The target was a DUF4174 domain-containing protein from Vibrio.

Target sequence: MKKILATLAMFATCSVNALTLSDYVPTDSALAQAIHLTSERLSRTMSLDLPDKDILIIDTSKTAEHDYEVNELKQYDSLLLVGGTEHVQKAMITLFGFSVSGDALIVDNIKGPEQIKVKRYAPDTEVPVQEKAIGLLKMLKSESK

Starting antibody Fv, with heavy (HC) and light (LC) chains each numbered sequentially: VH: QVQLQESGPGLVKPSETLSLTCTVSGFSIDDNFWHWVRQAPGKGLEWLGVIARLGITAYNTPFTSRLTISVDTSKNQFSLKLSSVTAADTAVYYCARNDKDWLRHWGQGTLVTVSS VL: EIVLTQSPDFQSVTPKEKVTITCRASQSVGLSLHWYQQKPDQSPKLLIKHASTLESGIPSRFSGSGSGTDFTLTINSLEAEDAATYYCQQGDDTQVTFGQGTKLEIK

Predicted complex (target, then binder):
Amino acid sequence: MKKILATLAMFATCSVNALTLSDYVPTDSALAQAIHLTSERLSRTMSLDLPDKDILIIDTSKTAEHDYEVNELKQYDSLLLVGGTEHVQKAMITLFGFSVSGDALIVDNIKGPEQIKVKRYAPDTEVPVQEKAIGLLKMLKSESK
Amino acid sequence: QVQLQESGPGLVKPSETLSLTCTVSGFSIDDNFWHWVRQAPGKGLEWLGVIARLGITAYNTPFTSRLTISVDTSKNQFSLKLSSVTAADTAVYYCARNDKDWLRHWGQGTLVTVSS
Amino acid sequence: EIVLTQSPDFQSVTPKEKVTITCRASQSVGLSLHWYQQKPDQSPKLLIKHASTLESGIPSRFSGSGSGTDFTLTINSLEAEDAATYYCQQGDDTQVTFGQGTKLEIK
């Protein structure tokens, strides 16, 4: 459901969590797990105003060239590619023909009709996974405008 | 054998829309990444944009408001439309196909002159 | 946008000489740097892919090296047919860019 339901039961509703995170494939990625946990915590505590978007997390270490169903990917507002720099880069080549790399990437406008926009997460120094998760969630918020 | 061939009017009036088509043989248009690149006389190569599966596109930033790249699967063709042209859009226009992230196959190029 | 700056812009060279052309990227592109040759009135032709891999059918006198921001195209023992303009291109961004070109002429 994309809109708040108009019923009497809605009198006590908190803001509907607008950010939805889905995993494209089963993943044991620490970063993917951290993103899920941090998003839930931030939504529950109202600590960050998360964007109203459906995000698909792709652990690129678990996918191969032939595993992508592009029609399925286009059902989401953005893709969030994780799984290591080399795997992320290979996935970008397979999907879009660019070798863009980073610890993680956000691909916006996958639905169209606007062109795609890629945001690169590649900190200069190694950071804890929880800090990466917060950084990525902030990047999703910034593009909500 | 992969072949790409540009076609379209060689002369376009200012303020009108430049329209070119690239006919592809040797590859299916649906499973590849198709680029337009241009070169003004005496100048370097300028990337315009790419189209991928299911109409997913990326355009060079200055052209975002004027450029449309599209595919005609039934004719195995992809096309370029550049609106509101000026003399600065006079160039040789190339279509190209990438392999991974390099442009391996190129058309012959077609000169488009923007003039009254 | 990743800016690619080639050096030199122009070079007049003697056959049999070793020629070195550089390409510097404004940020790291890893190994996603490719080289093209363009002869007058012809389409560009891929020479080197992925920084150092020679494209099939290209003479072995051409070689590429580098990673990150600094890349080099080398022509060992230049031949007259190598008179052309050379371009680098990066693929590490959704905004594909080319260097401004390096023109080689035969003395």

All structures and binding outcomes described here were computed rather than measured.

## Mutant 1

Against the starting design, HC Asn98→Ser, HC Asp101→Tyr and LC Thr94→Val were together predicted to be far worse. The original side chains had hydrogen-bonded to target Gly97 and Ser99 and packed against target Phe98 and Val118. The mutant could not be placed reliably on the target, leaving the cause unresolved.

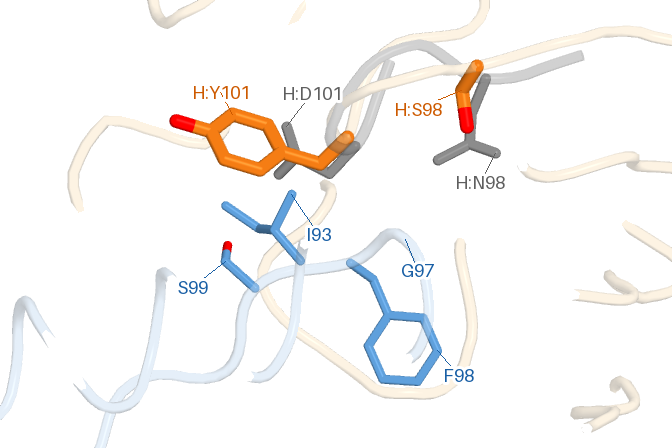
HC Asp101→Tyr and Asn98→Ser near target Gly97, Phe98 and Ser99, with old side chains gray, new ones orange and target residues blue. Each close-up shows one of several predicted models, with close polar atoms joined by dashes; a bond that most other predictions lack is treated as absent in the text.

## Mutant 2

Given HC Phe33→Trp, Tyr59→Glu and Asp101→Gly, binding was expected to fall far short of the working design, still the starting Fv. HC Phe33 had rested on target Leu95, Phe96 and Gly97, and HC Tyr59 on target Gln115. No dependable complex emerged, although glycine necessarily removed the side chain that had bonded to target Ser99.

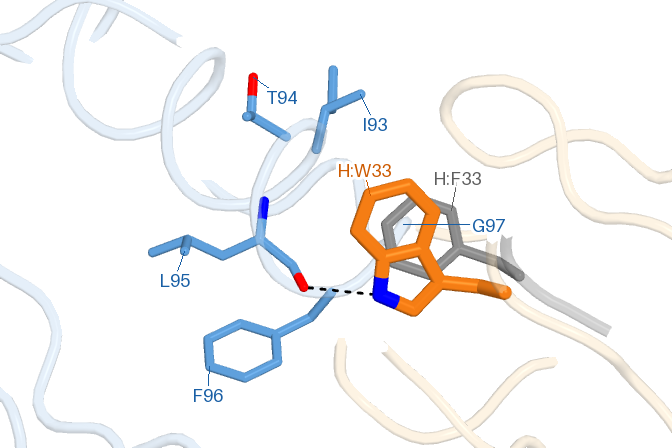
HC Phe33→Trp near target Leu95, Phe96 and Gly97.

## Mutant 3

The binder bearing HC Phe33→Tyr, HC Asp101→Arg and LC Val96→Pro greatly underperformed the working design in the prediction. Its binding position was uncertain. The added hydroxyl, the reversed charge or the replacement of a valine touching target Phe98 could each have contributed.

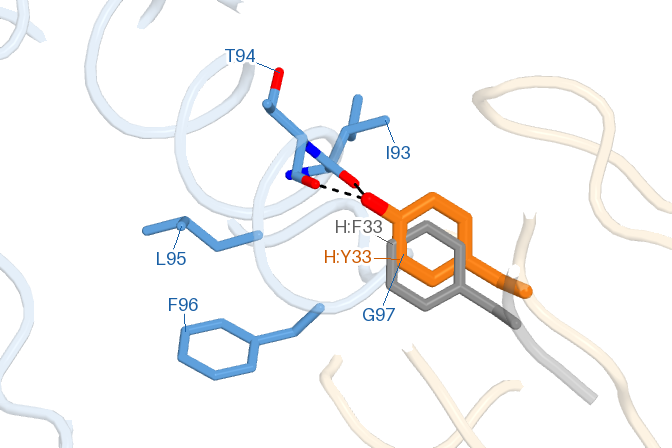
HC Phe33→Tyr near target Leu95, Phe96 and Gly97.

## Mutant 4

Relative to the working design, HC Leu54→Gly, Lys100→Asp and Asp101→Thr were computed to be better, and were carried forward. HC Gly54 gave up leucine's packing but kept the backbone hydrogen bond to target Lys74. HC Asp100 still touched target Ile93, which HC Thr101 now also reached, plausibly because threonine's methyl group suited that nonpolar surface. Two hydrogen bonds to target Ser99 were lost, and no single mutation could be credited with the gain.

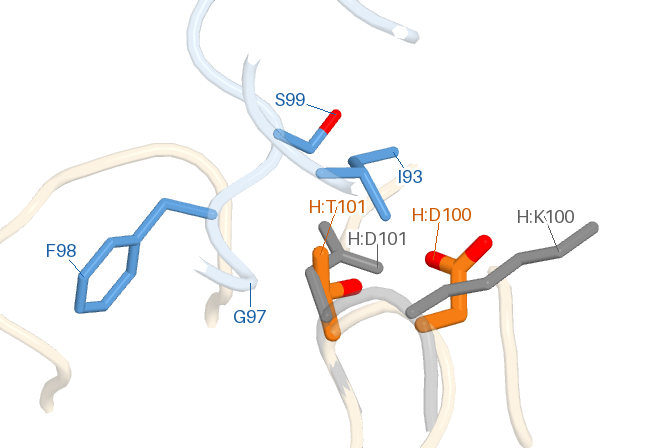
HC Asp101→Thr and Lys100→Asp near target Ile93, Phe98 and Ser99.

## Mutant 5

With HC Ala58→Gly, HC Asp100→Ala and LC Gly91→Gln, the mutant was expected to bind less well than the working design. The glutamine added a hydrogen bond to the backbone of target Gly97 and packed against target Phe98. However, the shortened HC residues lost packing on target Phe98 and Ile93, and HC Thr57 lost its backbone bond to target Ile116. These losses apparently outweighed the gains.

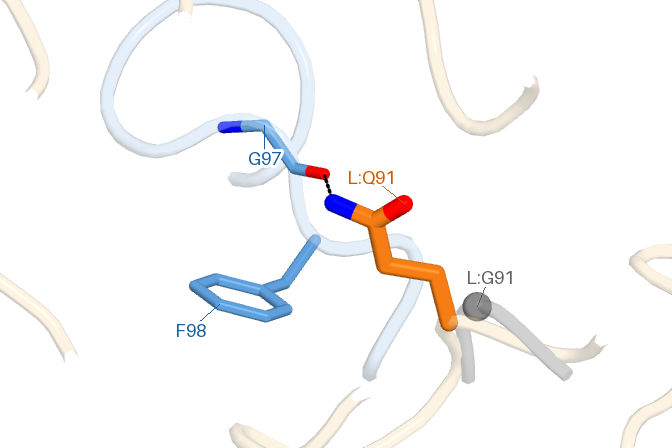
LC Gly91→Gln beside target Gly97 and Phe98.

## Mutant 6

The binder carrying HC Phe33→Leu, Gly54→Leu and Ile56→Leu fell far behind the working design in predicted binding. HC Leu54 regained contact with target Val70 while HC Arg53 lost it, and HC Leu56 kept isoleucine's partners. HC Leu33 held target Phe96 but no longer reached Leu95 or Gly97, suggesting that a flat ring covered this patch better.

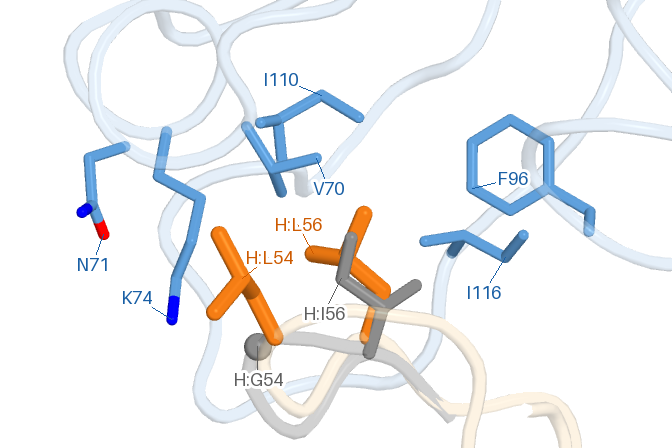
HC Ile56→Leu and Gly54→Leu near target Val70, Lys74, Phe96 and Ile116.

## Mutant 7

Compared with the working design, LC Ser32→Phe was predicted to be better, and it was retained. The serine had offered a hydrogen bond to target Ser99, whereas the ring spread across target Gln89, Ile93 and Ser99. LC Asp93 also gained a backbone bond to target Ser99. Burying this broader, partly nonpolar surface probably repaid the lost polar contact.

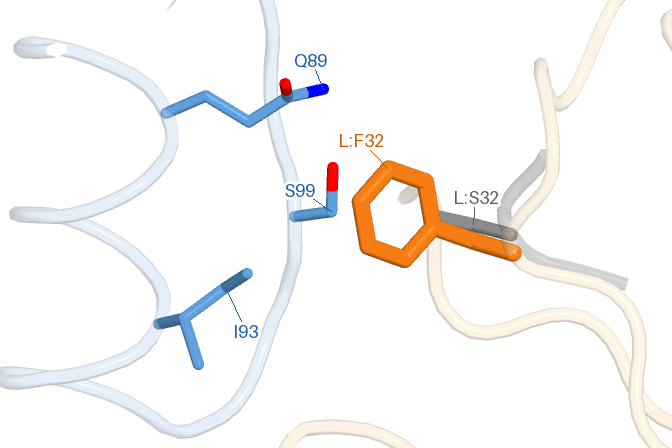
LC Ser32→Phe beside target Gln89, Ile93 and Ser99.

## Mutant 8

Given HC Gly54→Phe, Ile56→Val and Thr101→His, binding was expected to be much poorer than in the working design. HC Ile56 had nestled among target Lys74, Phe96, Ile110 and Ile116, and HC Thr101 against target Ile93 and Phe98. Without a trustworthy structure, lost packing could not be distinguished from crowding.

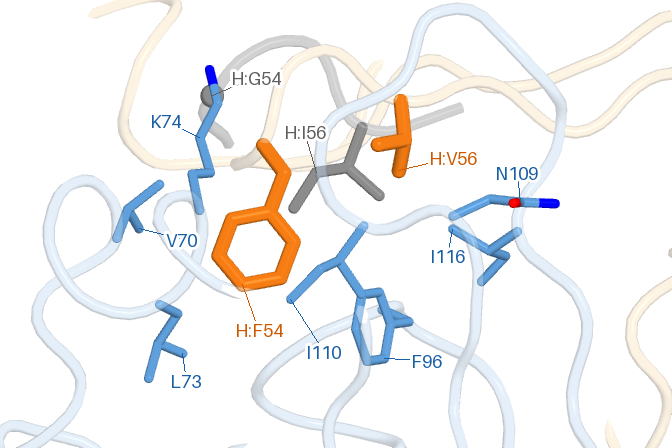
HC Ile56→Val and Gly54→Phe near target Lys74, Phe96, Ile110 and Ile116.

## Mutant 9

The binder bearing HC Thr57→Tyr, LC Asp92→Glu and LC Thr94→Ala underperformed the working design when modelled. The tyrosine added contacts along target Pro113 to Gln115, and the glutamate engaged target Val100 and Ser101 in place of Ser99. Meanwhile LC Ala94 lost target Val118 and LC Phe32 lost target Gln89, packing that may have mattered more than the new hydrogen bonds.

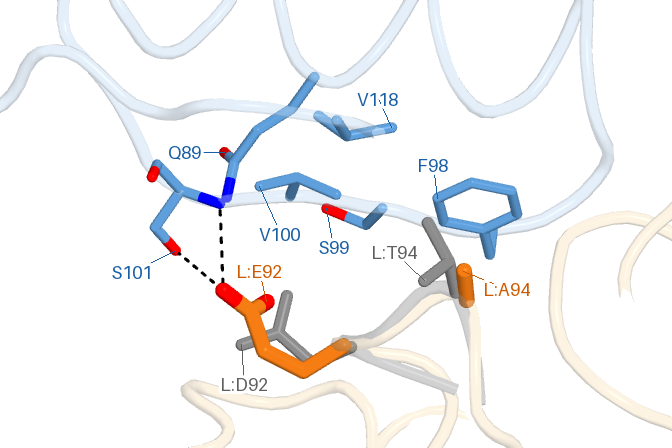
LC Asp92→Glu and Thr94→Ala near target Phe98, Val100, Ser101 and Val118.

## Mutant 10

Against the working design, HC Thr57→Arg, LC Gly91→Leu and LC Gln95→Asn were computed to be far worse. The arginine preserved the backbone bond to target Ile116, and the asparagine only grazed target Phe98. LC Leu91 packed on that ring, but HC Thr101 lost it, and LC Asp93 lost its backbone bond to target Ser99. Bulk in place of glycine may have displaced these neighbours.

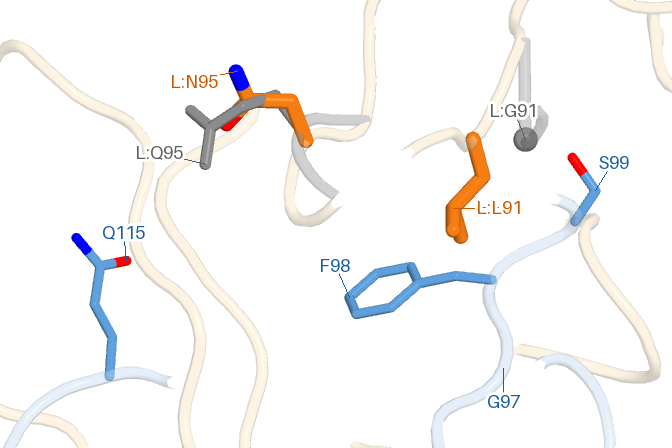
LC Gly91→Leu and Gln95→Asn near target Phe98, Ser99 and Gln115.

## Mutant 11

With HC Ile56→Leu alone, binding was expected to fall short of the working design. Leucine kept target Lys74, Phe96 and Ile110 but missed Ile116. Because it had reached that residue in mutant 6, the missing contact was at most a partial explanation. The two side chains are isomers, so the preference probably reflected their branching.

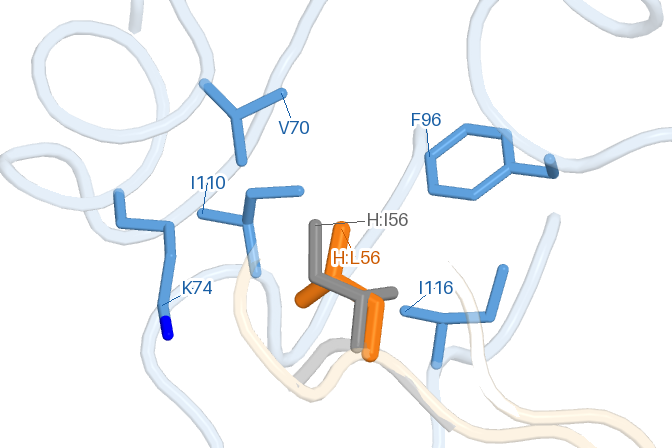
HC Ile56→Leu among target Lys74, Phe96, Ile110 and Ile116.

## Mutant 12

The binder bearing HC Ala52→Met, LC Asp92→Asn and LC Asp93→Asn outperformed the working design in the prediction and replaced it. Where alanine had merely brushed target Leu95, the longer methionine packed against target Phe96. LC Asn92 traded contacts with target Ser99 for packing and a backbone bond with Val100. LC Asn93 lost its bond to target Ser99, while LC Gly91 gained one. Either fuller packing or the removal of two charges beside nonpolar residues could have helped.

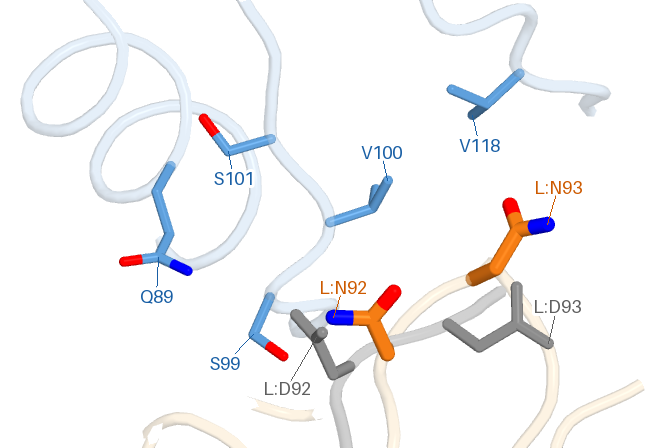
LC Asp92→Asn and Asp93→Asn near target Ser99, Val100 and Val118.

## Mutant 13

Relative to the working design, HC Ile56→Leu, HC Asn98→Val and LC Thr94→Ser were predicted to be much worse. The leucine kept isoleucine's partners, but the valine lost a faint contact with target Gly97, and the serine, lacking threonine's methyl group, lost target Phe98. Hydrogen bonds to target Ser99, Val100 and Gln115 also disappeared, suggesting a general loosening.

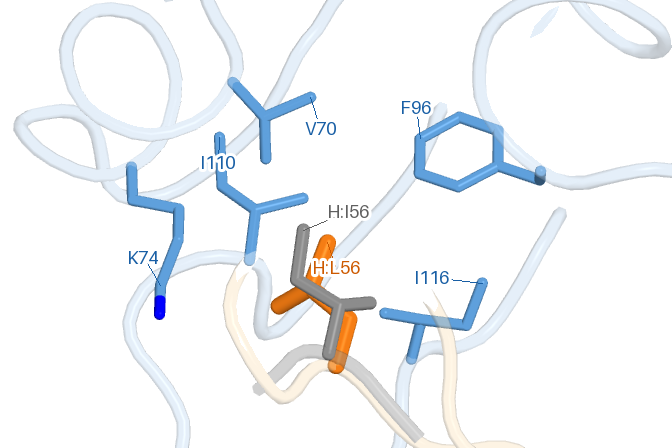
HC Ile56→Leu near target Val70, Lys74, Phe96, Ile110 and Ile116.

## Mutant 14

Given HC Phe33→Gln, HC Met52→Leu and LC Thr94→Trp, the mutant was expected to trail the working design by a wide margin. Both new HC residues touched target Phe96, but the glutamine lost target Leu95 and Gly97. The tryptophan extended to target Met92, Phe96 and Ile116, perhaps at its neighbours' expense, since HC Ile56, Thr57 and Ala58 each lost an interaction.

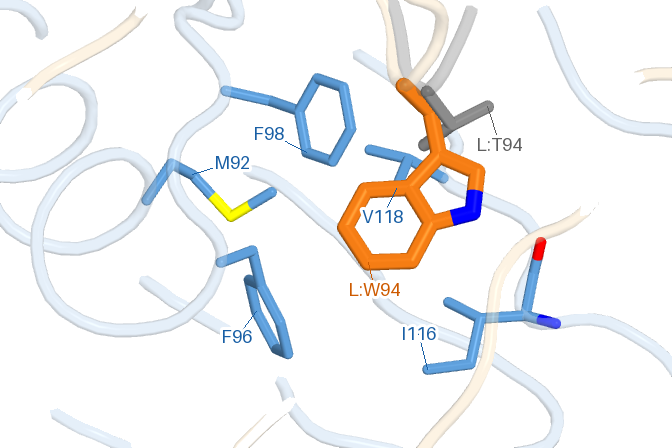
LC Thr94→Trp among target Met92, Phe96, Phe98, Ile116 and Val118.

## Mutant 15

The binder carrying HC Gly54→Lys did far worse than the working design in computed binding. Lysine packed against target Val70, Asn71 and Lys74, but the backbone bond to Lys74 vanished and LC contacts rearranged. Repulsion between the two lysines, or the loss of glycine's backbone freedom, may have been responsible.

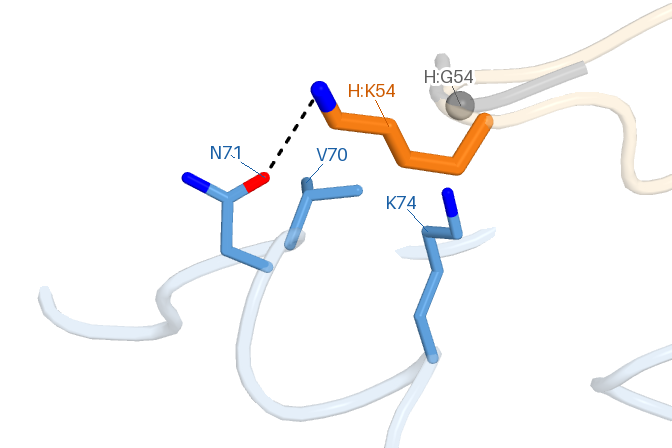
HC Gly54→Lys beside target Val70, Asn71 and Lys74.

## Mutant 16

Compared with the working design, HC Phe33→Arg, LC Phe32→Arg and LC Thr94→Ala were predicted to be far worse. The two rings had covered patches that included target Leu95, Phe96 and Ile93. Burying charges there would probably be costly, but no reliable structure was available to confirm this.

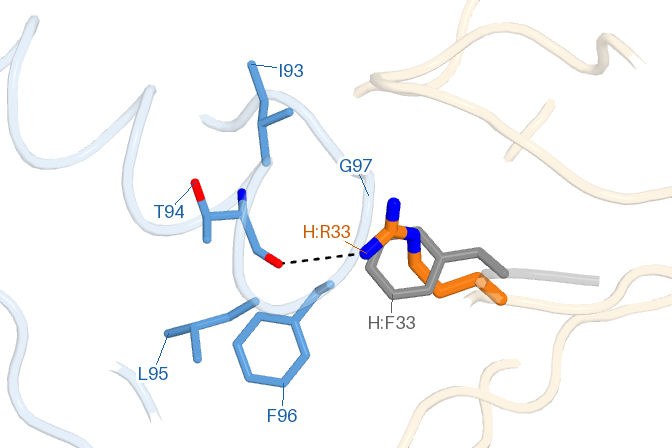
HC Phe33→Arg near target Leu95, Phe96 and Gly97.

## Mutant 17

With HC Ile56→Arg, binding was expected to fall far below that of the working design. Arginine hydrogen-bonded to the backbone of target Asn109, Ile110 and Glu114, but of isoleucine's packing it kept only target Ile116. HC Thr57 and Thr64 lost their bonds to target Ile116 and Gln115, respectively. Polar contacts seemed a poor substitute for filling this hydrophobic site.

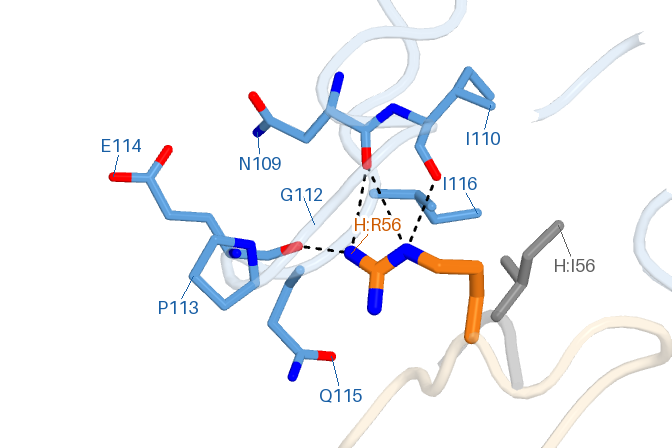
HC Ile56→Arg near target Asn109, Ile110, Glu114 and Ile116.

## The final design

Mutant 12 was the best overall and was predicted to bind far better than the start. It carried HC Ala52→Met, Leu54→Gly, Lys100→Asp and Asp101→Thr, together with LC Ser32→Phe, Asp92→Asn and Asp93→Asn.

Final sequence: VH: QVQLQESGPGLVKPSETLSLTCTVSGFSIDDNFWHWVRQAPGKGLEWLGVIMRGGITAYNTPFTSRLTISVDTSKNQFSLKLSSVTAADTAVYYCARNDDTWLRHWGQGTLVTVSS VL: EIVLTQSPDFQSVTPKEKVTITCRASQSVGLFLHWYQQKPDQSPKLLIKHASTLESGIPSRFSGSGSGTDFTLTINSLEAEDAATYYCQQGNNTQVTFGQGTKLEIK

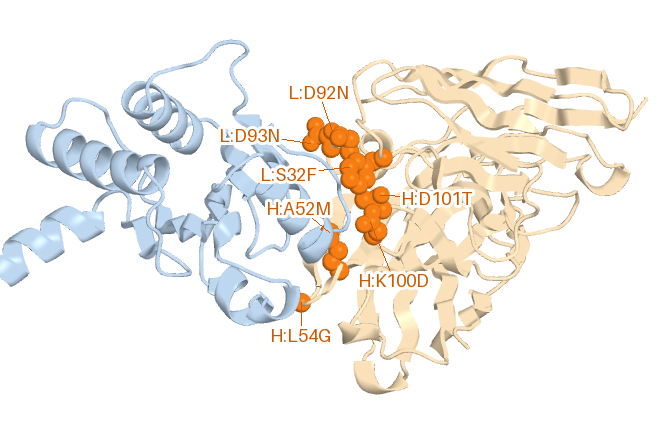
The final complex, with the target pale blue, the binder pale orange and side chains differing from the start as orange spheres.

The predictions favored closely fitted, largely nonpolar cover for target Ile93, Phe96, Phe98 and Ile116. Single mutations gave the clearest evidence, supporting an aromatic ring at LC 32, isoleucine at HC 56 and glycine over lysine at HC 54. Combined mutations suggested phenylalanine at HC 33, methionine at HC 52, compact threonines at HC 101 and LC 94, and neutral amides at LC 92 and 93. Backbone hydrogen bonds framed this packing, joining HC Gly54 and Thr57 to target Lys74 and Ile116, and LC Gly91 and Asn92 to target Ser99 and Val100.

The predictions disfavored positive charge at HC 54 or 56 and, less certainly, bulk at LC 91 or a change of size at LC 94. New contacts rarely improved predicted binding when they came at the cost of the established packing.